Substitutions in a minibinder against a Pseudomonas phage tail protein

The starting design, a helical minibinder of 84 residues, laid its second and third helices against the strands and loops of a Pseudomonas phage tail protein. All structures and outcomes here were predicted computationally, and none was tested experimentally.

Target: MARAALNIVGKTGEKYFMDSMGGTDVDCYRKEVGVYCVTGSQGMVPYPPEDVGWGYTLHPSESRAEVETYFQDGLLTIYVTMRGAPYDLKTIITLHILVPDLPASQNPPIVSTTSAGDPQPLGDTAES

Starting design: SIRELLRRRRMFRYLFNVSFNQYRIVIRLKREEGLPIDKEEILFDASSYLRSMLLFEGERTGDREFLEHAEEAVEFFRERARRQ

Predicted complex (target, then binder):
């Protein structure tokens, strides 16, 4: 399994740049207030004994929001609350997730994808 | 150099890109929503995130290059971001 970083727009649930070391067939949506769903992942990257922001990262302006994650049957669900109530983030949440590997013979460049900007892969090519 | 590390080390480049895209995304989202934009604060937050990821990855894997170059990478990140 490979690591990827998925950015979810808090207000809309849209994918906004995704950096992946493997597969990129990942989508997300906002199910309801404070609930975001992710398809195509293999769950959250296991974070270390020291929780220093590897599972998810909130923008500092919203660091008081509380986040719970749940993964079952290929669906990753993100629950966000503020003071106990469901809350739509005003910025982004970054999720560190596991995605399928790509075949070793395709050792792909890192791919950034988004609805808001150009992909900017940093591949290992002779021209780069 | 950091430019050489970005070319040679796939995980180093991955972590750099994750952080740099966060910087760009936050600015773009705040601009689109008409929210206040403090570029230096956003840059500080994104570069601090990069530092944390490089140090964590370096300690987890025993990779001295990540540990030894974390601060240099942050400076390179800040220089690149400010040119935009």
């Amino acid at each position: 399994m490979a690591r990827a970083a998925l950015n979810i727009v808090g207000k809309t649930g849209e994918k906004y740049f995704m950096d992946s070391m493997g597969g990129t067939d990942v989508d997300c949506y906002r199910k309801e207030v404070g609930v975001y769903c992710v398809t195509g992942s293999q769950g959250m990257v296991p974070y270390p004994p020291e929780d220093v922001g590897w599972g998810y990262t909130l923008h500092p302006s919203e660091s008081r929001a509380e986040v719970e994650t749940y993964f079952q049957d290929g669906l990753l669900t993100i629950y966000v609350t503020m003071r106990g109530a469901p809350y739509d983030l005003k910025t982004i949440i970054t999720l560190h997730i596991l995605v399928p590997d790509l075949p070793a013979s395709q050792n792909p460049p890192i791919v950034s994808t988004t609805s808001a900007g150009d992909p900017q892969p940093l591949g290992d090519t002779a021209e780069s | 150099s950091i430019r050489e590390l970005l070319r040679r080390r796939r995980m180093f480049r991955y972590l750099f890109n994750v952080s740099f895209n966060q910087y760009r995304i936050v600015i773009r989202l705040k601009r689109e929503e008409g929210l206040p934009i403090d570029k230096e604060e956003i840059l500080f937050d994104a570069s601090s995130y990069l530092r944390s990821m490089l140090l964590f990855e370096g300690e987890r894997t025993g990779d001295r290059e990540f540990l030894e170059h974390a601060e240099e990478a942050v400076e390179f990140f800040r220089e690149r971001a400010r040119r935009q």

The binder's second helix ran from the target's Met21, across Asp19 and Phe17, to Tyr16 and Ile92. Its third helix covered the target's Trp54, Thr57 and Pro60. Each variant was compared with the best design up to that point, called the parent sequence. Substitutions were always in the binder.

A variant with lysine in place of Arg24 and glutamine in place of Met53 ranked level with the parent sequence, which was kept. Arg24 had only grazed the target's Phe17, so little was at stake there. Gln53 still met the target's Trp54, although the binder shifted and its Leu15 left that ring.

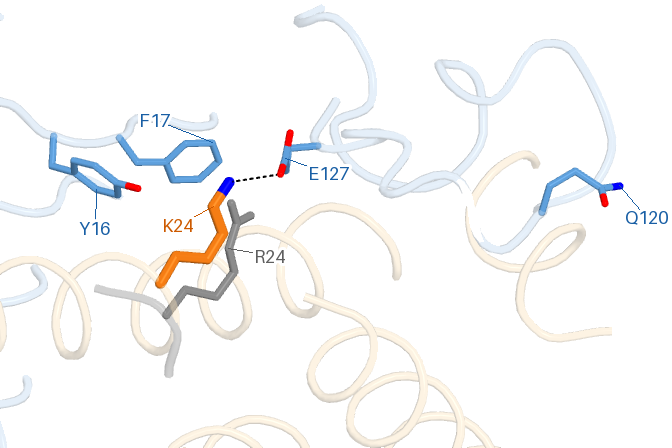
Lysine (orange) in place of Arg24 (gray), with target residues including Tyr16 and Phe17 in blue. Here and below, any dashes link polar atoms that lie close in one sampled model; the text goes by what most predictions agree on, which may be fewer bonds.

Leucine in place of Arg24, histidine in place of Arg28, valine in place of Asp45 and tryptophan in place of Phe56 also left the ranking about unchanged. His28 added a hydrogen bond to the target's Tyr16, and Val45 stayed against its Pro60. Trp56 kept the target's Trp54 but lost Pro48.

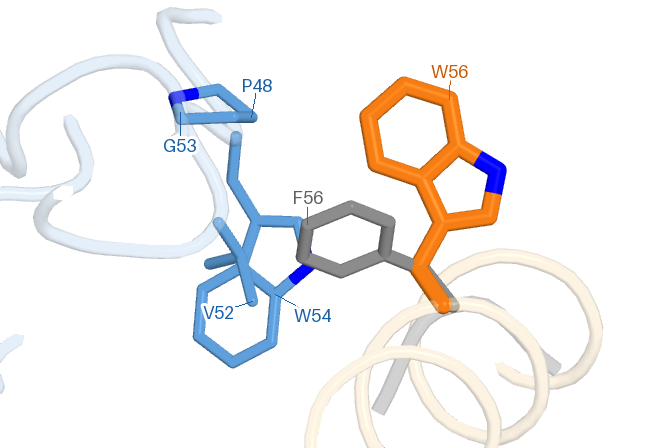
Tryptophan in place of Phe56, with the target's Pro48 and Trp54.

With isoleucine in place of Leu29, glycine in place of Glu32 and leucine in place of Glu57, the design underperformed in silico and had no reliable placement. Leu29 had touched the target's Tyr16 and Ile92, and Glu57 had formed a salt bridge with its Arg3. Disturbing these contacts, or loosening the helix with glycine, may have been responsible.

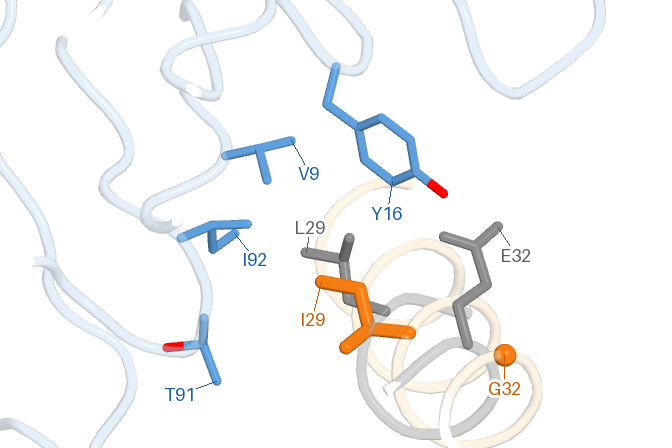
Isoleucine in place of Leu29 and glycine in place of Glu32, overlaid on the parent's pose, with the target's Tyr16 and Ile92.

Glycine in place of both Met11 and Arg28, with methionine in place of Leu15, ranked worse, again without a dependable pose. The glycines removed side chains that had rested on the target's Arg3, Met21 and Tyr16, and probably destabilized the second helix.

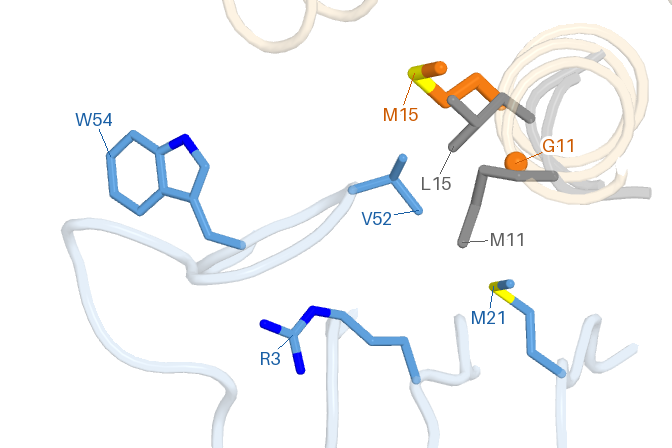
Glycine in place of Met11 and methionine in place of Leu15, with the target's Arg3, Met21 and Trp54.

Phenylalanine in place of Tyr14 and methionine in place of Val26 outperformed the parent sequence in silico and were carried forward. Phe14 gave up a hydrogen bond to the backbone of the target's Ala5 but nestled among Arg3, Ala4, Ala5, Asp19 and Met21. The longer Met26 reached the target's Thr91 as well as His59. Either nonpolar side chain may have improved the fit.

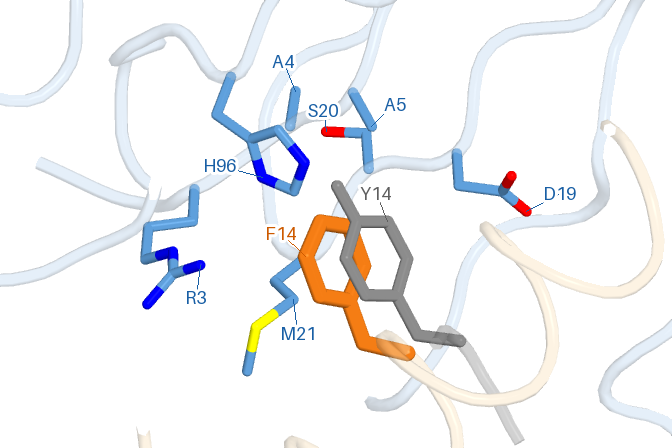
Phenylalanine in place of Tyr14, with the target's Arg3, Ala4, Ala5, Asp19 and Met21.

A variant with tyrosine in place of Phe20 and phenylalanine in place of both Ile25 and Tyr49 ranked worse. Tyr20 leaned on the target's Leu122, while Phe25 traded the target's Asn7 and Phe17 for Val9 and Thr91. Lacking a hydroxyl, Phe49 lost the hydrogen bonds to the target's Thr57 and His96, a possible cost that was not isolated.

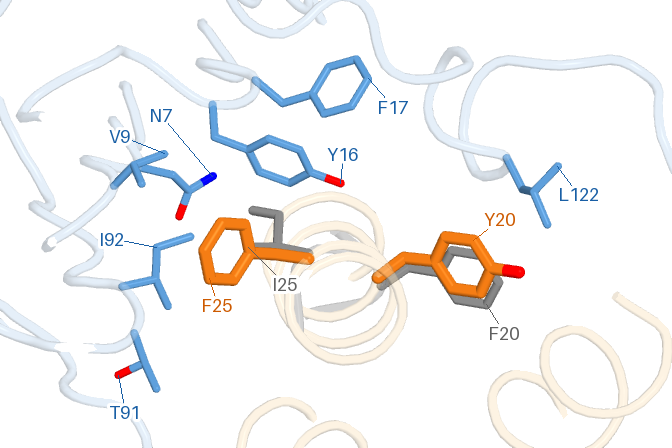
Phenylalanine in place of Ile25 and tyrosine in place of Phe20, with the target's Val9, Tyr16, Ile92 and Leu122.

Methionine in place of Phe14, glutamate in place of Arg28 and arginine in place of Glu59 ranked better, giving a new parent sequence. Met14 kept the same neighbors, Glu28 only brushed the target's Tyr16, and Arg59 made no lasting contact. The gain may have come from a shift in which the binder's Arg10 formed a salt bridge with the target's Asp19 and a hydrogen bond to the Ser20 backbone.

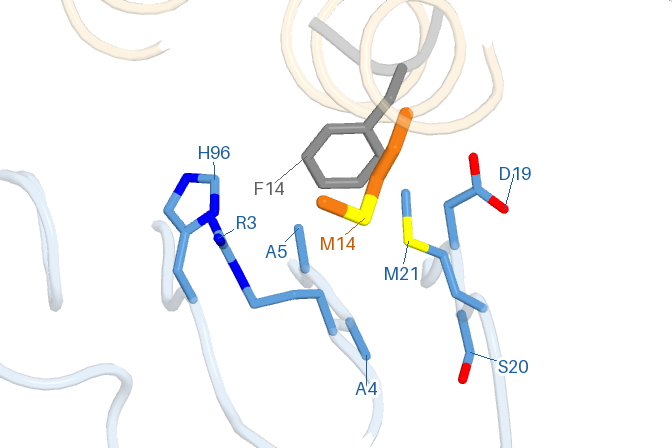
Methionine in place of Phe14, with the target's Arg3, Ala5, Asp19 and Met21.

Asparagine in place of Gln22, alanine in place of Met26 and arginine in place of Phe56 underperformed badly in silico, leaving the pose uncertain. Gln22 had hydrogen-bonded to the target's Thr94, Met26 had covered its His59 and Thr91, and Phe56 had lain against its Glu50 and Trp54. Altering these together may have removed too much support.

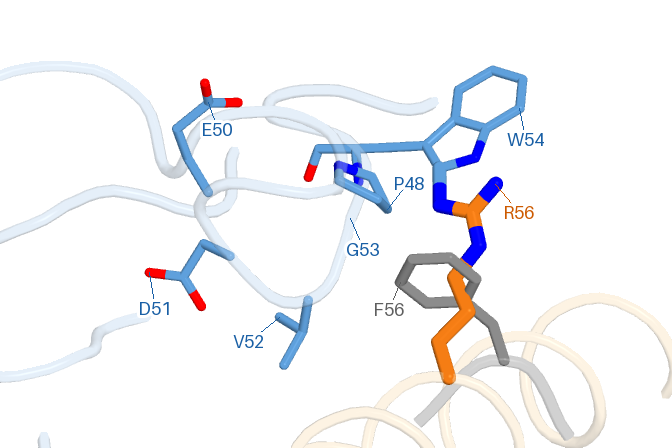
Arginine in place of Phe56, with the target's Pro48, Glu50 and Trp54.

Glutamate in place of Asn17, paired with arginine in place of Phe56, ranked far worse and could not be placed reliably. Asn17 had touched the target's Phe17 and hydrogen-bonded to its Asp19. A glutamate there would plausibly be repelled by that aspartate, though Arg56 may have contributed.

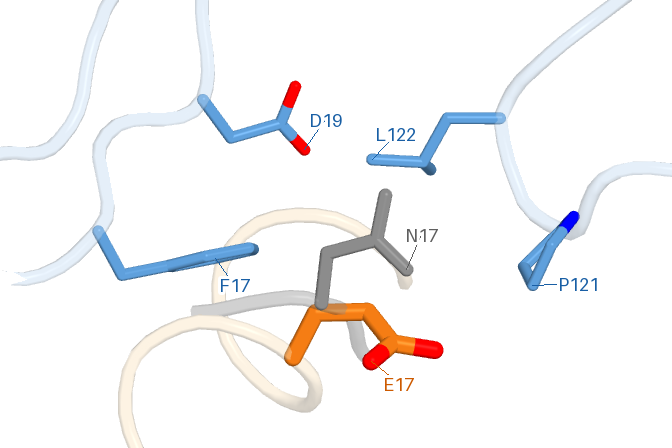
Glutamate in place of Asn17, with the target's Phe17, Asp19 and Leu122.

Tyrosine in place of Phe20, isoleucine in place of Asn21, leucine in place of Asp45 and histidine in place of Arg80 ranked far worse. The binder docked differently, with positions 20 and 21 off the target and Leu45 against the target's Val52, Trp54 and His96 instead of Pro60. Branched isoleucine may have fitted poorly beside the target's Phe17.

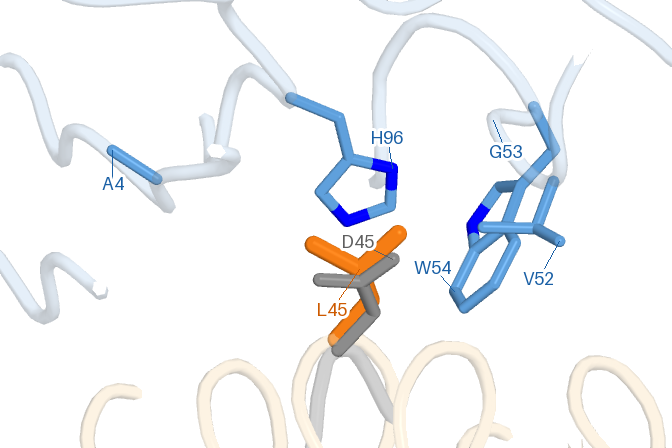
Leucine in place of Asp45, with the old binder overlaid on the new pose and the target's Val52, Trp54 and His96.

A variant with methionine in place of Phe16, valine in place of Arg24, asparagine in place of Phe56 and isoleucine in place of Glu57 underperformed by a wide margin in silico. Position 16 lost the target's Leu122, and small, polar Asn56 left its Trp54. Ile57 reached that tryptophan as the binder moved, but apparently did not compensate.

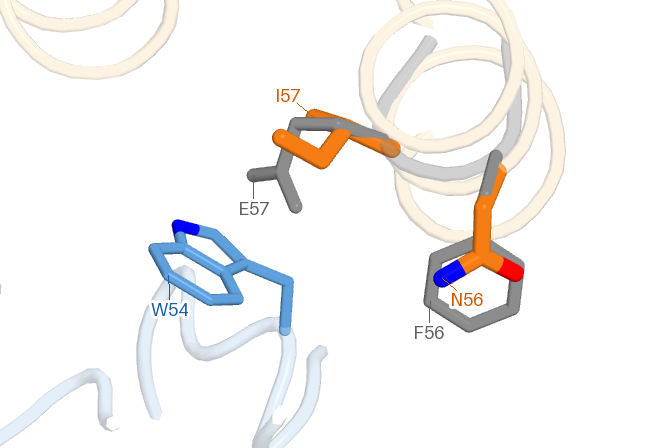
Asparagine in place of Phe56 and isoleucine in place of Glu57, with the old binder overlaid on the new pose and the target's Trp54.

Asparagine in place of Arg9, alanine in place of both Ser19 and Asn21, and tyrosine in place of Ile25 outperformed the parent sequence in silico and replaced it. Positions 9 and 19 stayed clear of the target. The binder shifted, Ala21 met the target's Tyr16 as well as Phe17, and Tyr25 added the target's Val9 and Thr91 to Tyr16 and Ile92. A small residue one turn from a broad ring may have let the helix sit closer. Phe25 had reached the same patch in a worse-ranked variant, so the ring alone could not be credited.

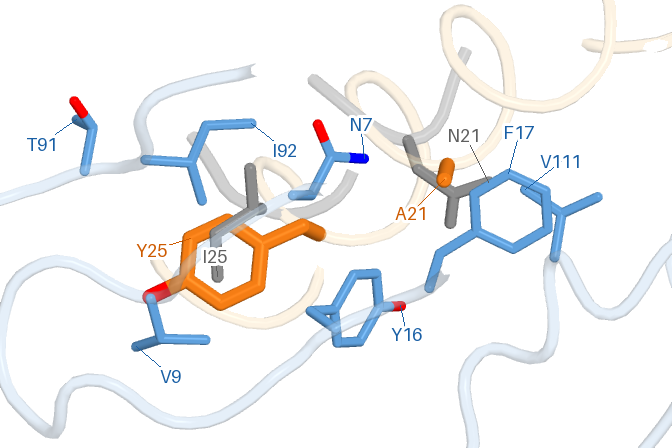
Tyrosine in place of Ile25 and alanine in place of Asn21, with the target's Val9, Tyr16, Phe17, Thr91 and Ile92.

Alanine in place of Ser47, leucine in place of Tyr49 and arginine in place of Phe56 ranked about the same as this parent sequence. Leu49 moved to the target's Pro60, giving up the hydrogen bond to His96. Arg56 hydrogen-bonded to the target's Thr57 and the backbone of Gly53 and Tyr56, perhaps offsetting the lost aromatic contacts.

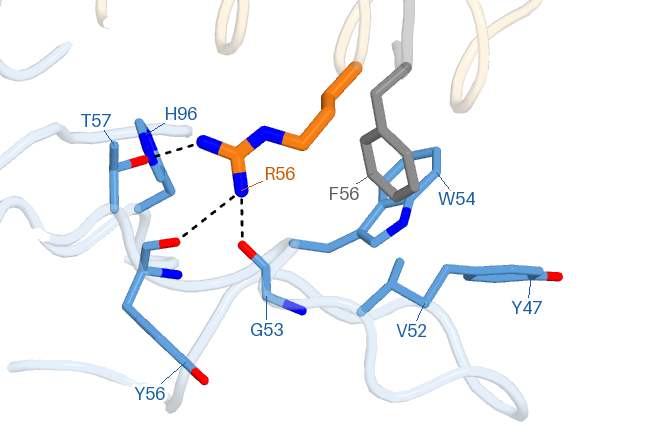
Arginine in place of Phe56, with the target's Gly53, Tyr56 and Thr57.

Arginine in place of Phe56 with alanine in place of Phe76 made little difference to the ranking. Phe76 had been marginal to the interface, and Arg56 now hydrogen-bonded to the target's Tyr47 and lay against Pro48. Arginine was evidently tolerated here, so its earlier showings may have reflected the accompanying substitutions or the older parent sequence.

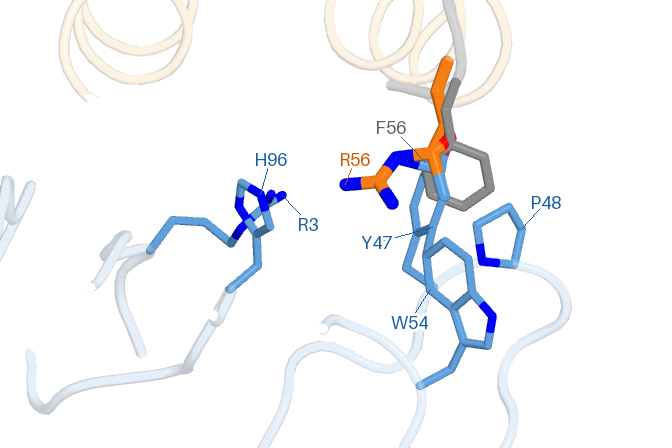
Arginine in place of Phe56, with the target's Tyr47, Pro48 and Trp54.

Tyrosine in place of Arg7, glutamate in place of Ala21 and tryptophan in place of Tyr49 ranked far worse. Tyr7 stayed off the target, and Glu21 lost the target's Tyr16 while putting a charge beside its Phe17, probably a poor match. Trp49 hydrogen-bonded to the target's Thr57 rather than His96.

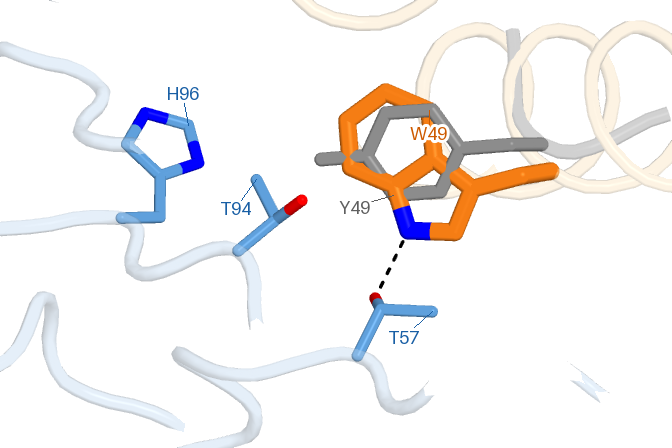
Tryptophan in place of Tyr49, with the target's Thr57, Thr94 and His96.

Leucine in place of Phe56 and proline in place of Glu57 matched the parent sequence in silico. Both touched the target's Trp54, as did the binder's Met11, Met14 and Leu15. The salt bridge to the target's Arg3 disappeared, but so did that arginine's unfavorable closeness to the binder's Arg60, so the effects may have cancelled.

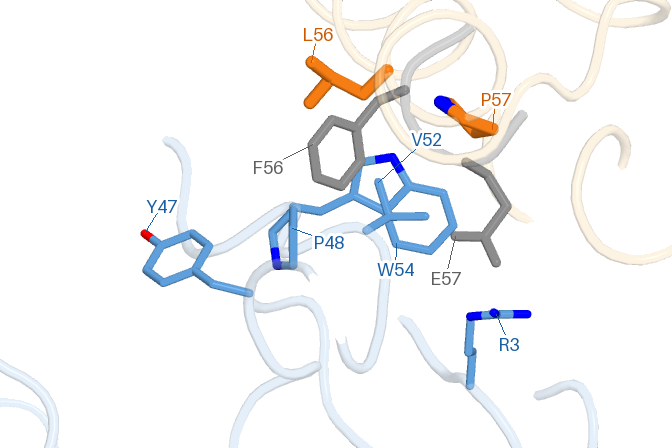
Leucine in place of Phe56 and proline in place of Glu57, with the target's Arg3, Val52 and Trp54.

The ranking held steady with methionine in place of Phe12 and asparagine in place of Gln22. Position 12 remained away from the target. The shorter Asn22 kept the target's Ile92 and hydrogen-bonded to Asn7 instead of Thr94, apparently an even exchange.

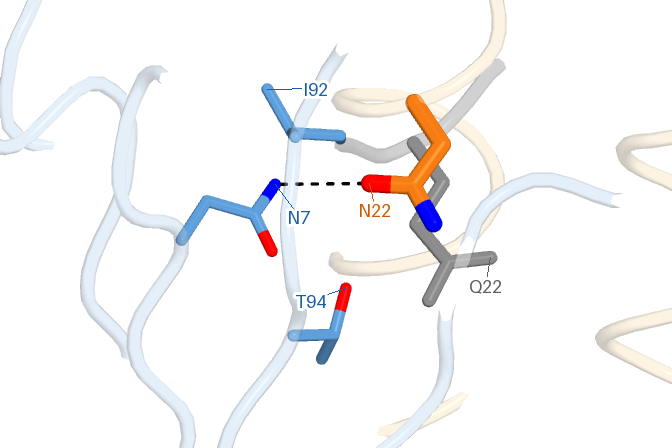
Asparagine in place of Gln22, with the target's Asn7, Ile92 and Thr94.

Alanine in place of Asn17, isoleucine in place of Ala21, serine in place of Gln22 and tryptophan in place of Phe56 underperformed in silico. Positions 17 and 21 left the target's Phe17, and Ser22 lost the hydrogen bond to its Thr94. The binder took another pose, with Trp56 on the target's Tyr16, Thr91 and Ile92, perhaps because the second helix no longer held that patch.

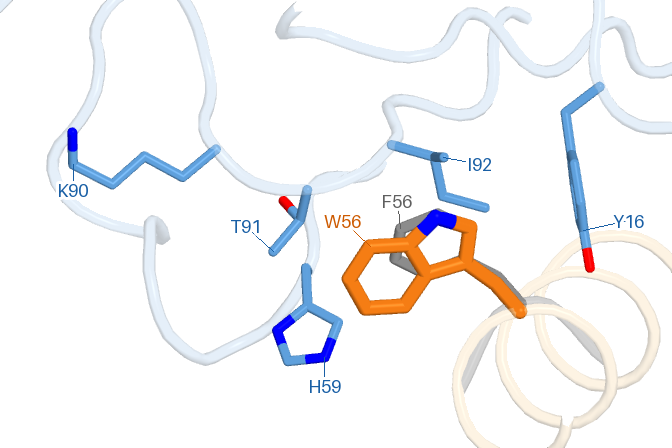
Tryptophan in place of Phe56, with the old binder overlaid on the new pose and the target's Tyr16, Thr91 and Ile92.

The best design was the variant that introduced Asn9, Ala19, Ala21 and Tyr25, having inherited Met14, Met26, Glu28 and Arg59. It ranked far better than the starting design, with a confidently predicted interface.

Final design: SIRELLRRNRMFRMLFNVAFAQYRYMIELKREEGLPIDKEEILFDASSYLRSMLLFEGRRTGDREFLEHAEEAVEFFRERARRQ

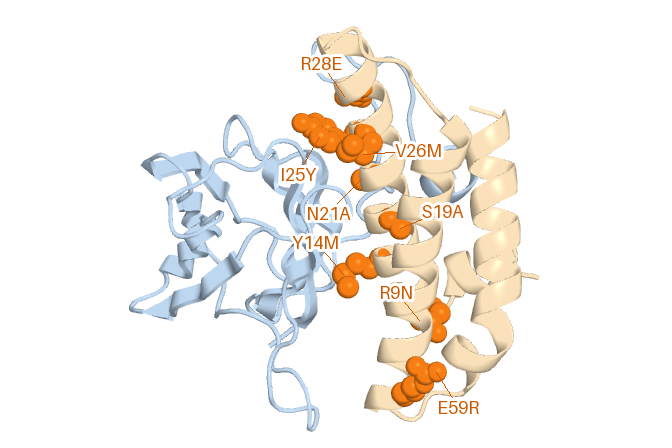
The final complex, with the target pale blue, the binder pale orange and side chains that differ from the start as orange spheres.

The predictions favored a close-fitting second helix. It carried a nonpolar residue at 14 beside the target's Ala4, Ala5 and Met21, alanine at 21 against its Tyr16 and Phe17, tyrosine at 25 over its Val9 and Ile92, and methionine at 26 reaching its His59 and Thr91. Polar support came from an amide at 22 and from the binder's Arg10, Glu33 and Arg80, paired respectively with the target's Asp19, Lys11 and Asp124. The third helix was more permissive. The binder's Tyr49 hydrogen-bonded to the target's His96, though leucine was tolerated alongside other changes, and position 56 accepted aromatic residues, leucine or, in the final background, arginine near the target's Trp54.

The predictions disfavored variants with glycine in the second helix, glutamate at 17, isoleucine or glutamate at 21, or a small side chain at 26 or 56, although each was only ever seen together with other substitutions.